Q: The target is the DUF1508 domain-containing protein from Sphingobacteriales bacterium, with this sequence: MPIYRIVFANNTIVSCEEDTQNRPLNTDVYYEKDGQGRLMFAYIKAETFVEAVVMASDLMEQAAKSASLPSKERT
The binder is an 80-residue minibinder, and its starting sequence is: PSMAELLQMLQILIKIMKGRKNLKESDEPRIVDEAVEETMRQFAEQGIHDLTEAEIREILREFFLEVYRIMMRQKRAANQ

Co-folded model of the target and the binder:
Amino acid sequence: MPIYRIVFANNTIVSCEEDTQNRPLNTDVYYEKDGQGRLMFAYIKAETFVEAVVMASDLMEQAAKSASLPSKERT
Amino acid sequence: PSMAELLQMLQILIKIMKGRKNLKESDEPRIVDEAVEETMRQFAEQGIHDLTEAEIREILREFFLEVYRIMMRQKRAANQ
């Protein structure tokens, strides 16, 4: 299943590209937040570009409602 | 359309859908039309005009229909 790299800025998805070189994911979704709880980037397993963007938007909505979920990885 | 334009289009539709509660599949034509009009407005402000208005509307409609159906499937799966 393809992996997409998503970059966030200003509560907006600013890029979404298929990651063909790297498979670091143990889960379907990996993300990192800054110290203010805003998403910085994510890697998402999805079948299509559209699915990846939709999943990233759901992540963004979730982060905006509650920032209590601790980050799984920092690198 | 470029990847930046595709992201812009997707985020327009996503915003419209998230601003609504209780979306149904029967709302598809109305939501898709709203997304088409908002996209046309934004593209006009950016000066994108290699195609006629009619051609752009057709492309947008087909794209937003596909995306709306994907989002509705994912929404049902998330509510399990």
Everything said here about structure or binding is a model's prediction, and no experiment has yet tested any of it. The first mutant has three mutations: tyrosine in place of Arg20, in a loop, and methionine in place of Phe63 and leucine in place of Glu66, both on helix 3. What do the old residues do, and what follows?

A: None of the three has a steady contact with the target. The mutant scores far above the starting design, so it becomes the parent, carrying all three mutations. Leu66 now packs against the target's Val50, while Tyr20 and Met63 still have no steady contact. Nearby, the binder's Ile70 adds contacts with the target's Glu51 and Val54. A nonpolar side chain probably suits Val50 better than a charged one, but the three mutations came together, so the gain can't be assigned to any one of them.

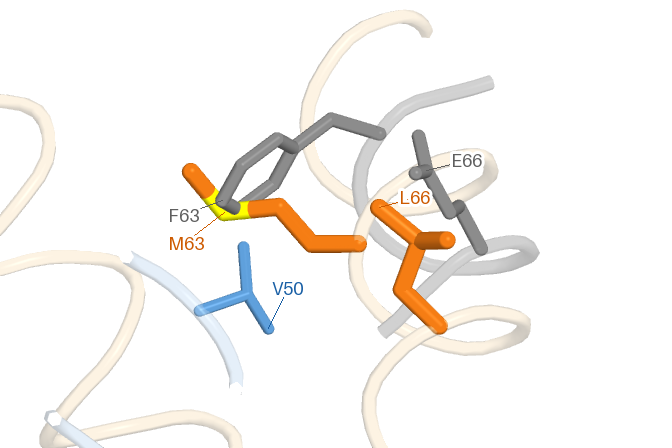
Close-up of leucine in place of Glu66 and methionine in place of Phe63, with the old side chains gray, the new ones orange and the target's Val50 blue. Throughout, dashed lines are the polar contacts of just the one model drawn; the text counts only contacts that most of the models share.

Q: Next, three mutations on helix 1: glutamine in place of Leu7, valine in place of Ile14 and glycine in place of Lys18.

A: In the parent, Leu7 packs against the target's Ile13, Val14, Ser15, Phe49 and Val53. Ile14 sits against Val53 and Val54, and Lys18 forms salt bridges with Asp58 and Glu61 plus a hydrogen bond to the backbone of Ser57. The modelled interaction gets far weaker, and the parent stays. The mutant has no reliable predicted placement on the target, so there are no new contacts to read. It probably loses both nonpolar packing and a positive charge, though the share of each mutation is unknown.

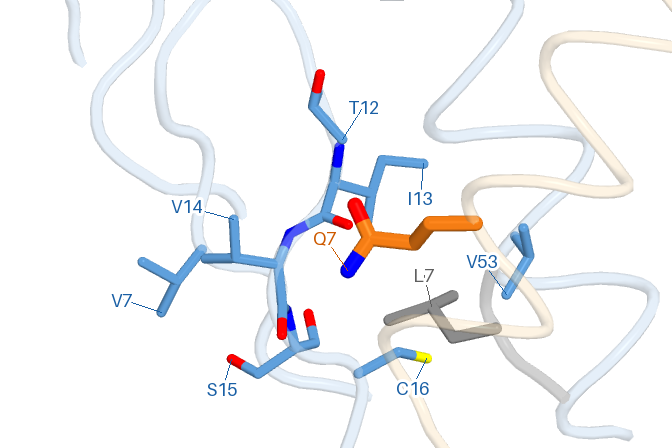
Close-up of glutamine in place of Leu7, laid onto the earlier design's pose, with the target's Ile13, Val14, Ser15, Phe49 and Val53 among the residues drawn.

Q: Now a single mutation on helix 3: alanine in place of Val67, which packs against the target's Val54.

A: This one scores above the parent and replaces it. Ala67 itself makes only slight contact with Val50 and Val54. Around it, the binder's Met63 now reaches Val50, Met71 reaches Val54, and Ile14 trades Val53 for Ser57. One plausible reading is that a smaller side chain leaves its neighbors more room to pack.

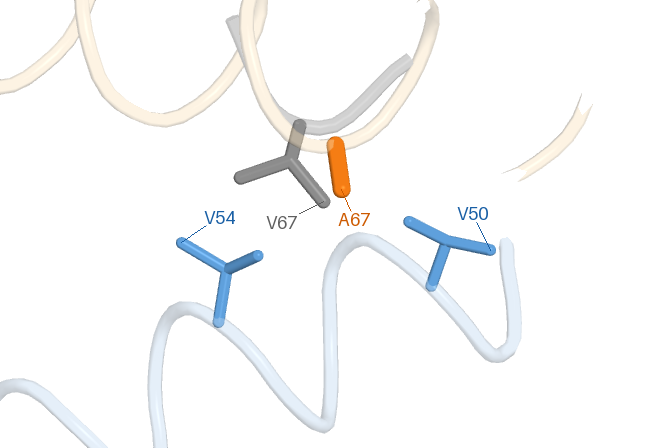
Close-up of alanine in place of Val67, with the target's Val50 and Val54.

Q: What about methionine in place of Leu7, on its own this time? Leu7 still touches Ile13, Val14, Ser15, Phe49 and Val53.

A: It is expected to hurt, and the parent is kept. Met7 holds on to four of those target residues but loses Val53. Both side chains are nonpolar, so shape is the likelier issue: the longer, more flexible methionine may fill this spot less well.

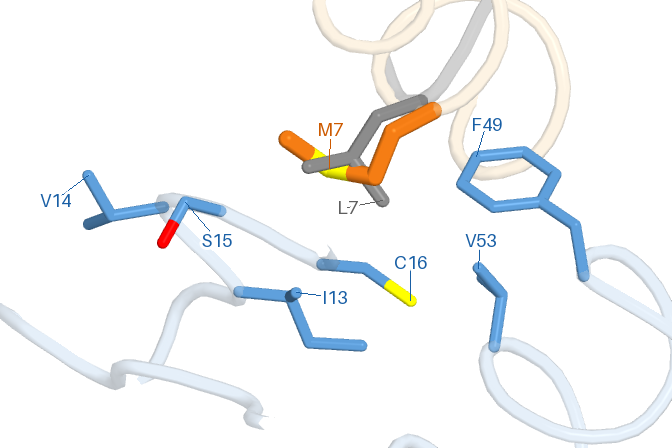
Close-up of methionine in place of Leu7, with the target's Ile13, Val14, Ser15, Phe49 and Val53 among the residues drawn.

Q: Then tryptophan in place of Met63, the helix 3 residue that packs against the target's Val50.

A: The mutant scores far below the parent, which remains in place. The contacts don't explain that: Trp63 still packs against Val50, and the binder's Ile14 even gains Val53. Tryptophan is much bulkier than methionine, so crowding is possible, but that is a guess.

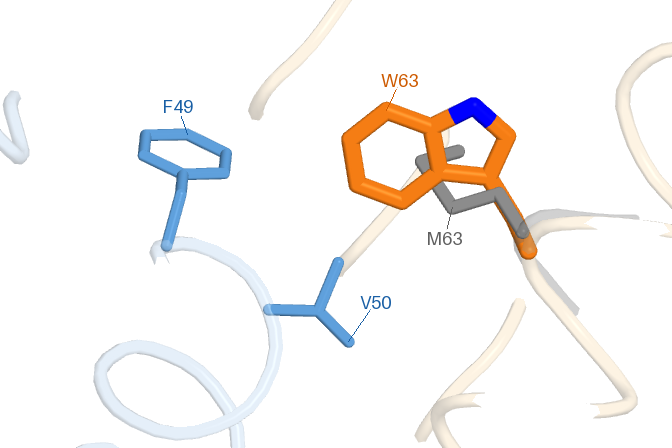
Close-up of tryptophan in place of Met63, with the target's Phe49 and Val50.

Q: Back on helix 1, aspartate in place of Leu10. Leu10 packs against the target's Val50 and Val53.

A: The predicted interaction weakens drastically, and the parent does not change. The model no longer places the binder with any confidence. A negative charge facing two valines is a poor match, which probably accounts for much of the loss.

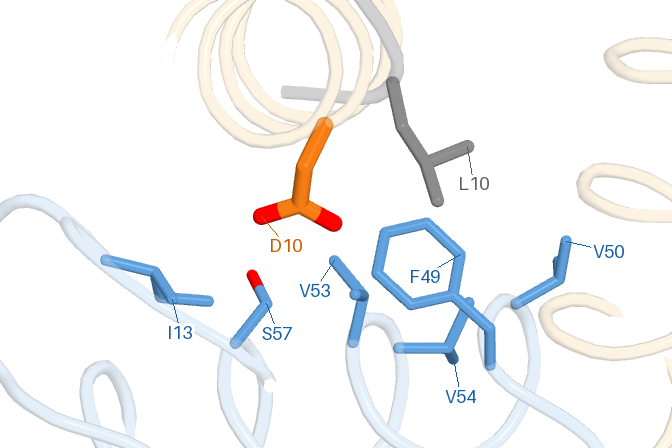
Close-up of aspartate in place of Leu10, laid onto the earlier design's pose, with the target's Val50 and Val53 among the residues drawn.

Q: Leucine in place of Ile14, a helix 1 residue that packs against the target's Ser57?

A: There is no real difference from the parent, which is retained. Leu14 lightly touches Val53, Val54 and Ser57. The two side chains are equally nonpolar and similar in size, so a near tie is unsurprising.

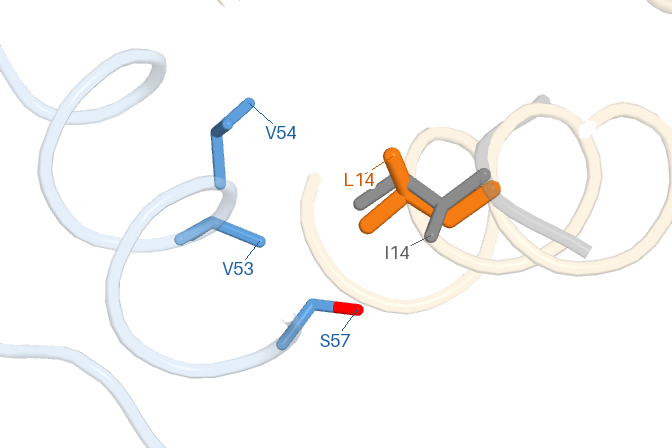
Close-up of leucine in place of Ile14, with the target's Val53, Val54 and Ser57.

Q: The next mutation is proline in place of Lys21, in the loop, where the lysine has no steady contact with the target.

A: It is expected to help, and this mutant becomes the parent. Pro21 doesn't touch the target either. Elsewhere, the binder's Ile14 moves from Ser57 back to Val53, and Met63 loses Val50, so the contacts offer no clear explanation. Proline stiffens a backbone, and perhaps that steadies the loop.

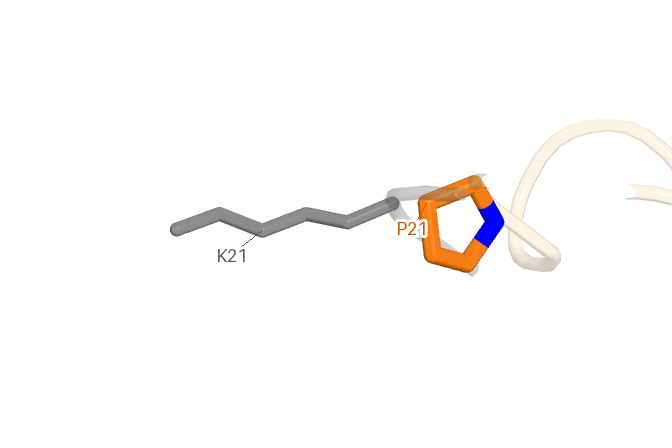
Close-up of proline in place of Lys21, with no target residue near enough to be drawn.

Q: On helix 3, lysine in place of Gln74. The glutamine only grazes the target's Val54, Met55 and Asp58.

A: The mutant scores level with the parent, so the mutation isn't carried forward. Lys74 does form a salt bridge with Asp58, as opposite charges would suggest, and the binder's Lys18 also packs against Ser57. The added contacts bring no predicted benefit, possibly because a salt bridge exposed to water often adds little.

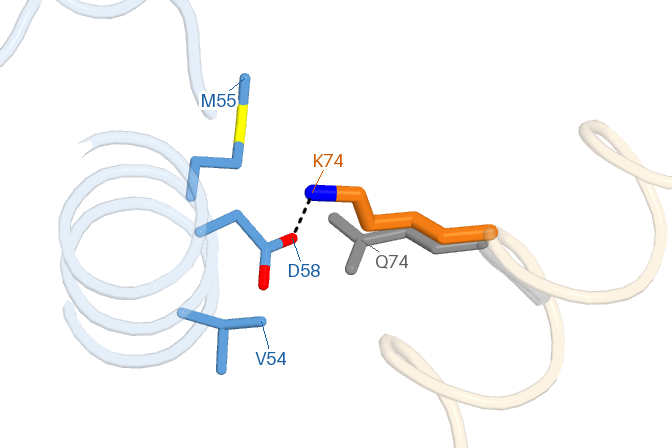
Close-up of lysine in place of Gln74, with the target's Val54, Met55 and Asp58.

Q: Now phenylalanine at three positions at once, in place of Leu7, Leu10 and Leu66. Leu7 has its usual five partners, Leu10 packs against Phe49, Val50 and Val53, and Leu66 against Val50.

A: The modelled interaction becomes far weaker, and the parent stands. No dependable pose remains. All three replacements are nonpolar, so the likelier problem is the size of the aromatic rings, but the mutant can't show which position matters most.

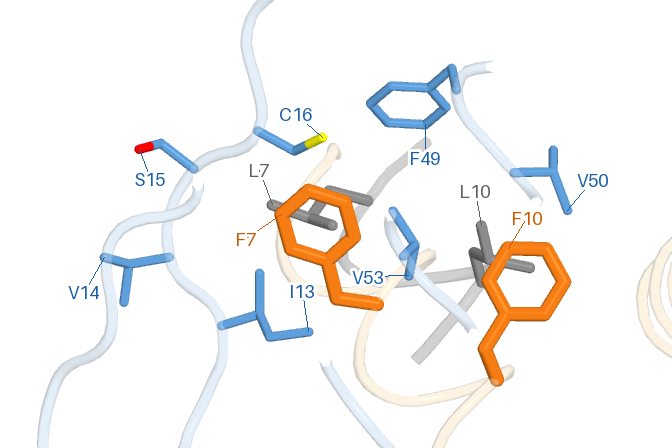
Close-up of phenylalanine in place of Leu7 and Leu10, with the target's Phe49, Val50 and Val53 among the residues drawn.

Q: Lysine in place of Glu25, on helix 2, which has no steady contact with the target?

A: The prediction is essentially unchanged, and the parent is kept. Lys25 has no steady contact either, so even a reversed charge has little to act on here.

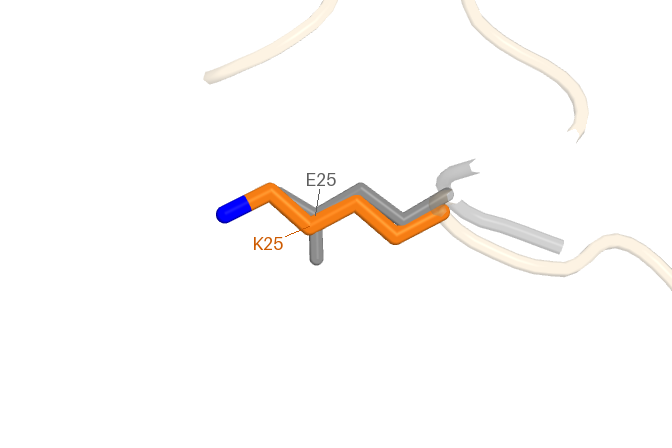
Close-up of lysine in place of Glu25, with no target residue near enough to be drawn.

Q: Glutamate in place of Leu10, which packs against Phe49, Val50 and Val53.

A: This mutant falls far below the parent, which stays. Again the binder has no trustworthy placement. Glutamate is longer than aspartate but carries the same charge, and that charge is probably what this nonpolar patch tolerates poorly.

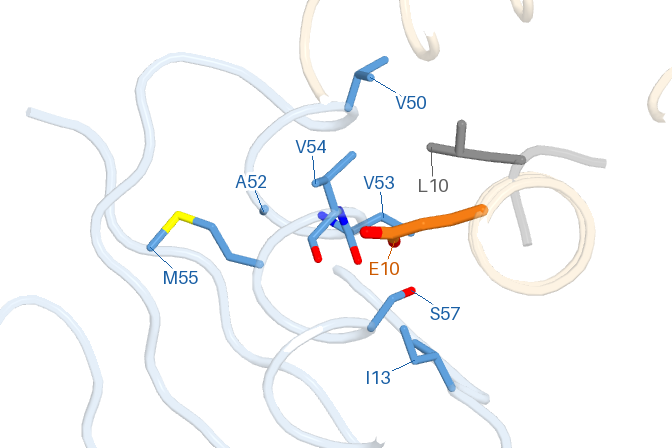
Close-up of glutamate in place of Leu10, laid onto the earlier design's pose, with the target's Val50 and Val53 among the residues drawn.

Q: And tryptophan in place of Leu10, with the same three partners at stake?

A: It is expected to hurt badly, so the parent holds. The pose is lost here too. Tryptophan is largely nonpolar, so polarity can't be the whole story at this position; its bulk is the likelier trouble.

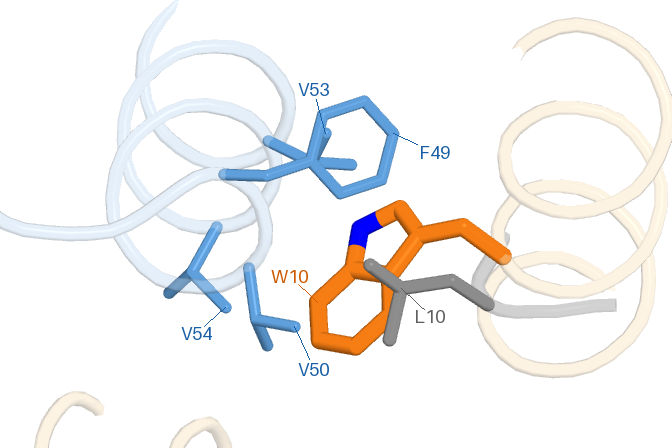
Close-up of tryptophan in place of Leu10, with the target's Phe49, Val50, Val53 and Val54.

Q: Another triple mutant: asparagine in place of Leu7, isoleucine in place of Lys18 and leucine in place of Gln74. Leu7 has its five partners, Lys18 its salt bridges with Asp58 and Glu61, and Gln74 its slight touches on Val54, Met55 and Asp58.

A: The mutant scores far below the parent, which is unchanged. Asn7 keeps only Phe49. Ile18 packs against Glu61 but can't form a salt bridge, while Leu74 packs against Met55 and Asp58. The losses at positions 7 and 18 probably outweigh the gain at 74, though the mutations aren't separated.

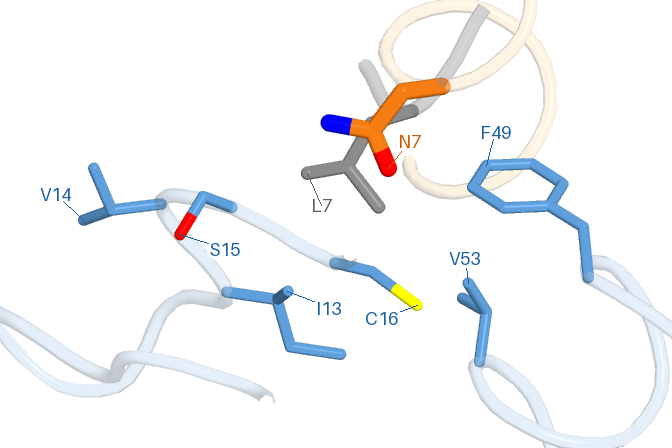
Close-up of asparagine in place of Leu7, with the target's Ile13, Val14, Ser15, Phe49 and Val53 among the residues drawn.

Q: Phenylalanine in place of Met71, on helix 3, which packs against the target's Val54.

A: It comes out about even, and the parent stays. Phe71 packs against Val54 as well, while the binder's Lys18 and Gln74 gain hydrogen bonds to Ser57 and Asp58. Either nonpolar side chain seems to serve here.

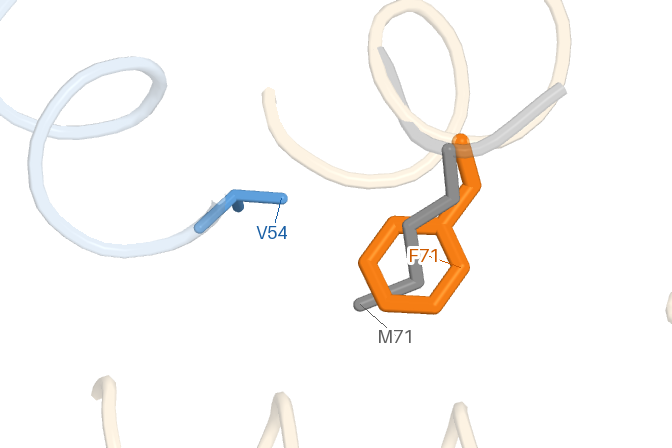
Close-up of phenylalanine in place of Met71, with the target's Val54.

Q: Glutamate in place of Arg69, also on helix 3 but without a steady contact?

A: The predicted interaction barely moves, and the parent is retained. Glu69 has no steady contact with the target, which probably explains why reversing the charge matters so little.

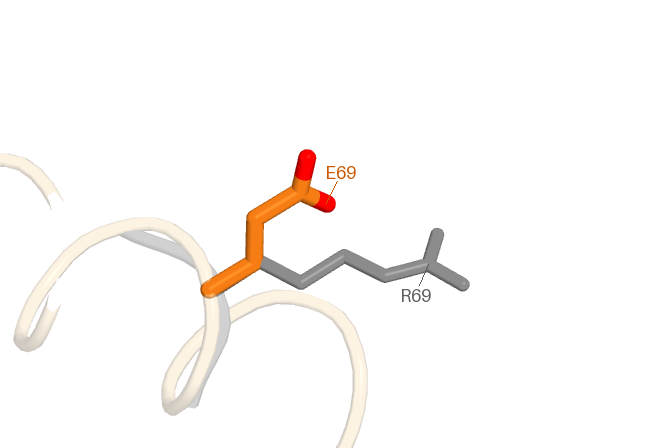
Close-up of glutamate in place of Arg69, with no target residue near enough to be drawn.

Q: Three mutations together: leucine in place of Met3, threonine in place of Leu7 and isoleucine in place of Gln74. Met3 packs against Phe49, and Leu7 and Gln74 have the contacts already described.

A: The modelled interaction gets much weaker, and the parent remains. The binder shifts on the target. Leu3 now packs against Ile13, Ser15, Phe49 and Val53, but Thr7 keeps only Ile13. Leu10 trades Phe49 and Val50 for Val54, and Gln11 loses its hydrogen bond to the backbone of Ile13. Threonine is smaller and more polar than leucine, which may leave the site poorly filled, but the other two mutations could contribute.

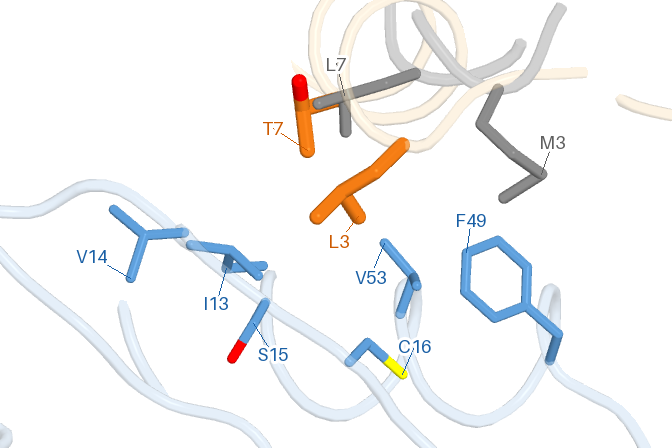
Close-up of threonine in place of Leu7 and leucine in place of Met3, the old binder laid onto the new pose, with the target's Ile13, Val14, Ser15, Phe49 and Val53 among the residues drawn.

Q: Which design is the overall best, then?

A: It is the parent that came from the Lys21 mutation. It differs from the start by Tyr20, Pro21, Met63, Leu66 and Ala67, and it is predicted to be far better than the start. Its sequence is: PSMAELLQMLQILIKIMKGYPNLKESDEPRIVDEAVEETMRQFAEQGIHDLTEAEIREILREMFLLAYRIMMRQKRAANQ

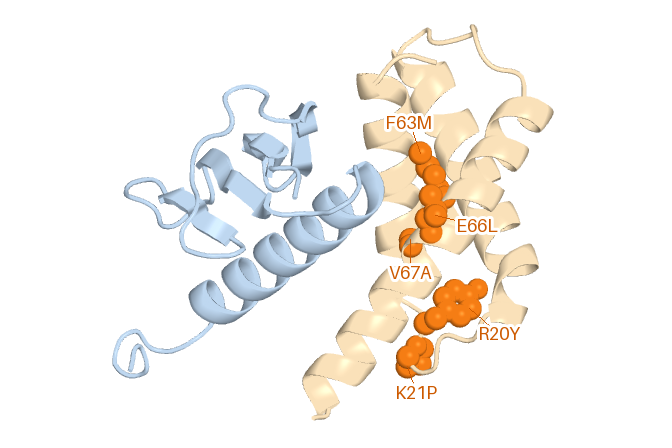
The whole final complex, with the target pale blue, the binder pale orange and the side chains that differ from the start shown as orange spheres.

Q: What does this target want from a binder?

A: The predictions favor a nonpolar helix 1 face set against the target's Ile13, Phe49, Val50 and Val53. Leucine is the best choice tried at positions 7 and 10. At 10, aspartate, glutamate and tryptophan each cost a great deal alone, so both charge and excess bulk are best avoided. At 7, methionine alone is worse; glutamine, asparagine, threonine and phenylalanine appear only in poor combinations, so their own effects are less certain.

Position 14 accepts isoleucine or leucine. Lys18 suits the acidic Asp58 and Glu61, and both mutants lacking it do badly, though always alongside a change at Leu7.

On helix 3, a leucine at 66 faces Val50, and a small alanine at 67 is favored over valine. Position 71 takes methionine or phenylalanine, while tryptophan at 63 is best avoided. An extra salt bridge from position 74 brings no expected gain. Away from the contacts, charge swaps at 25 and 69 hardly matter, yet proline at 21 is expected to help, so a residue need not touch the target to count.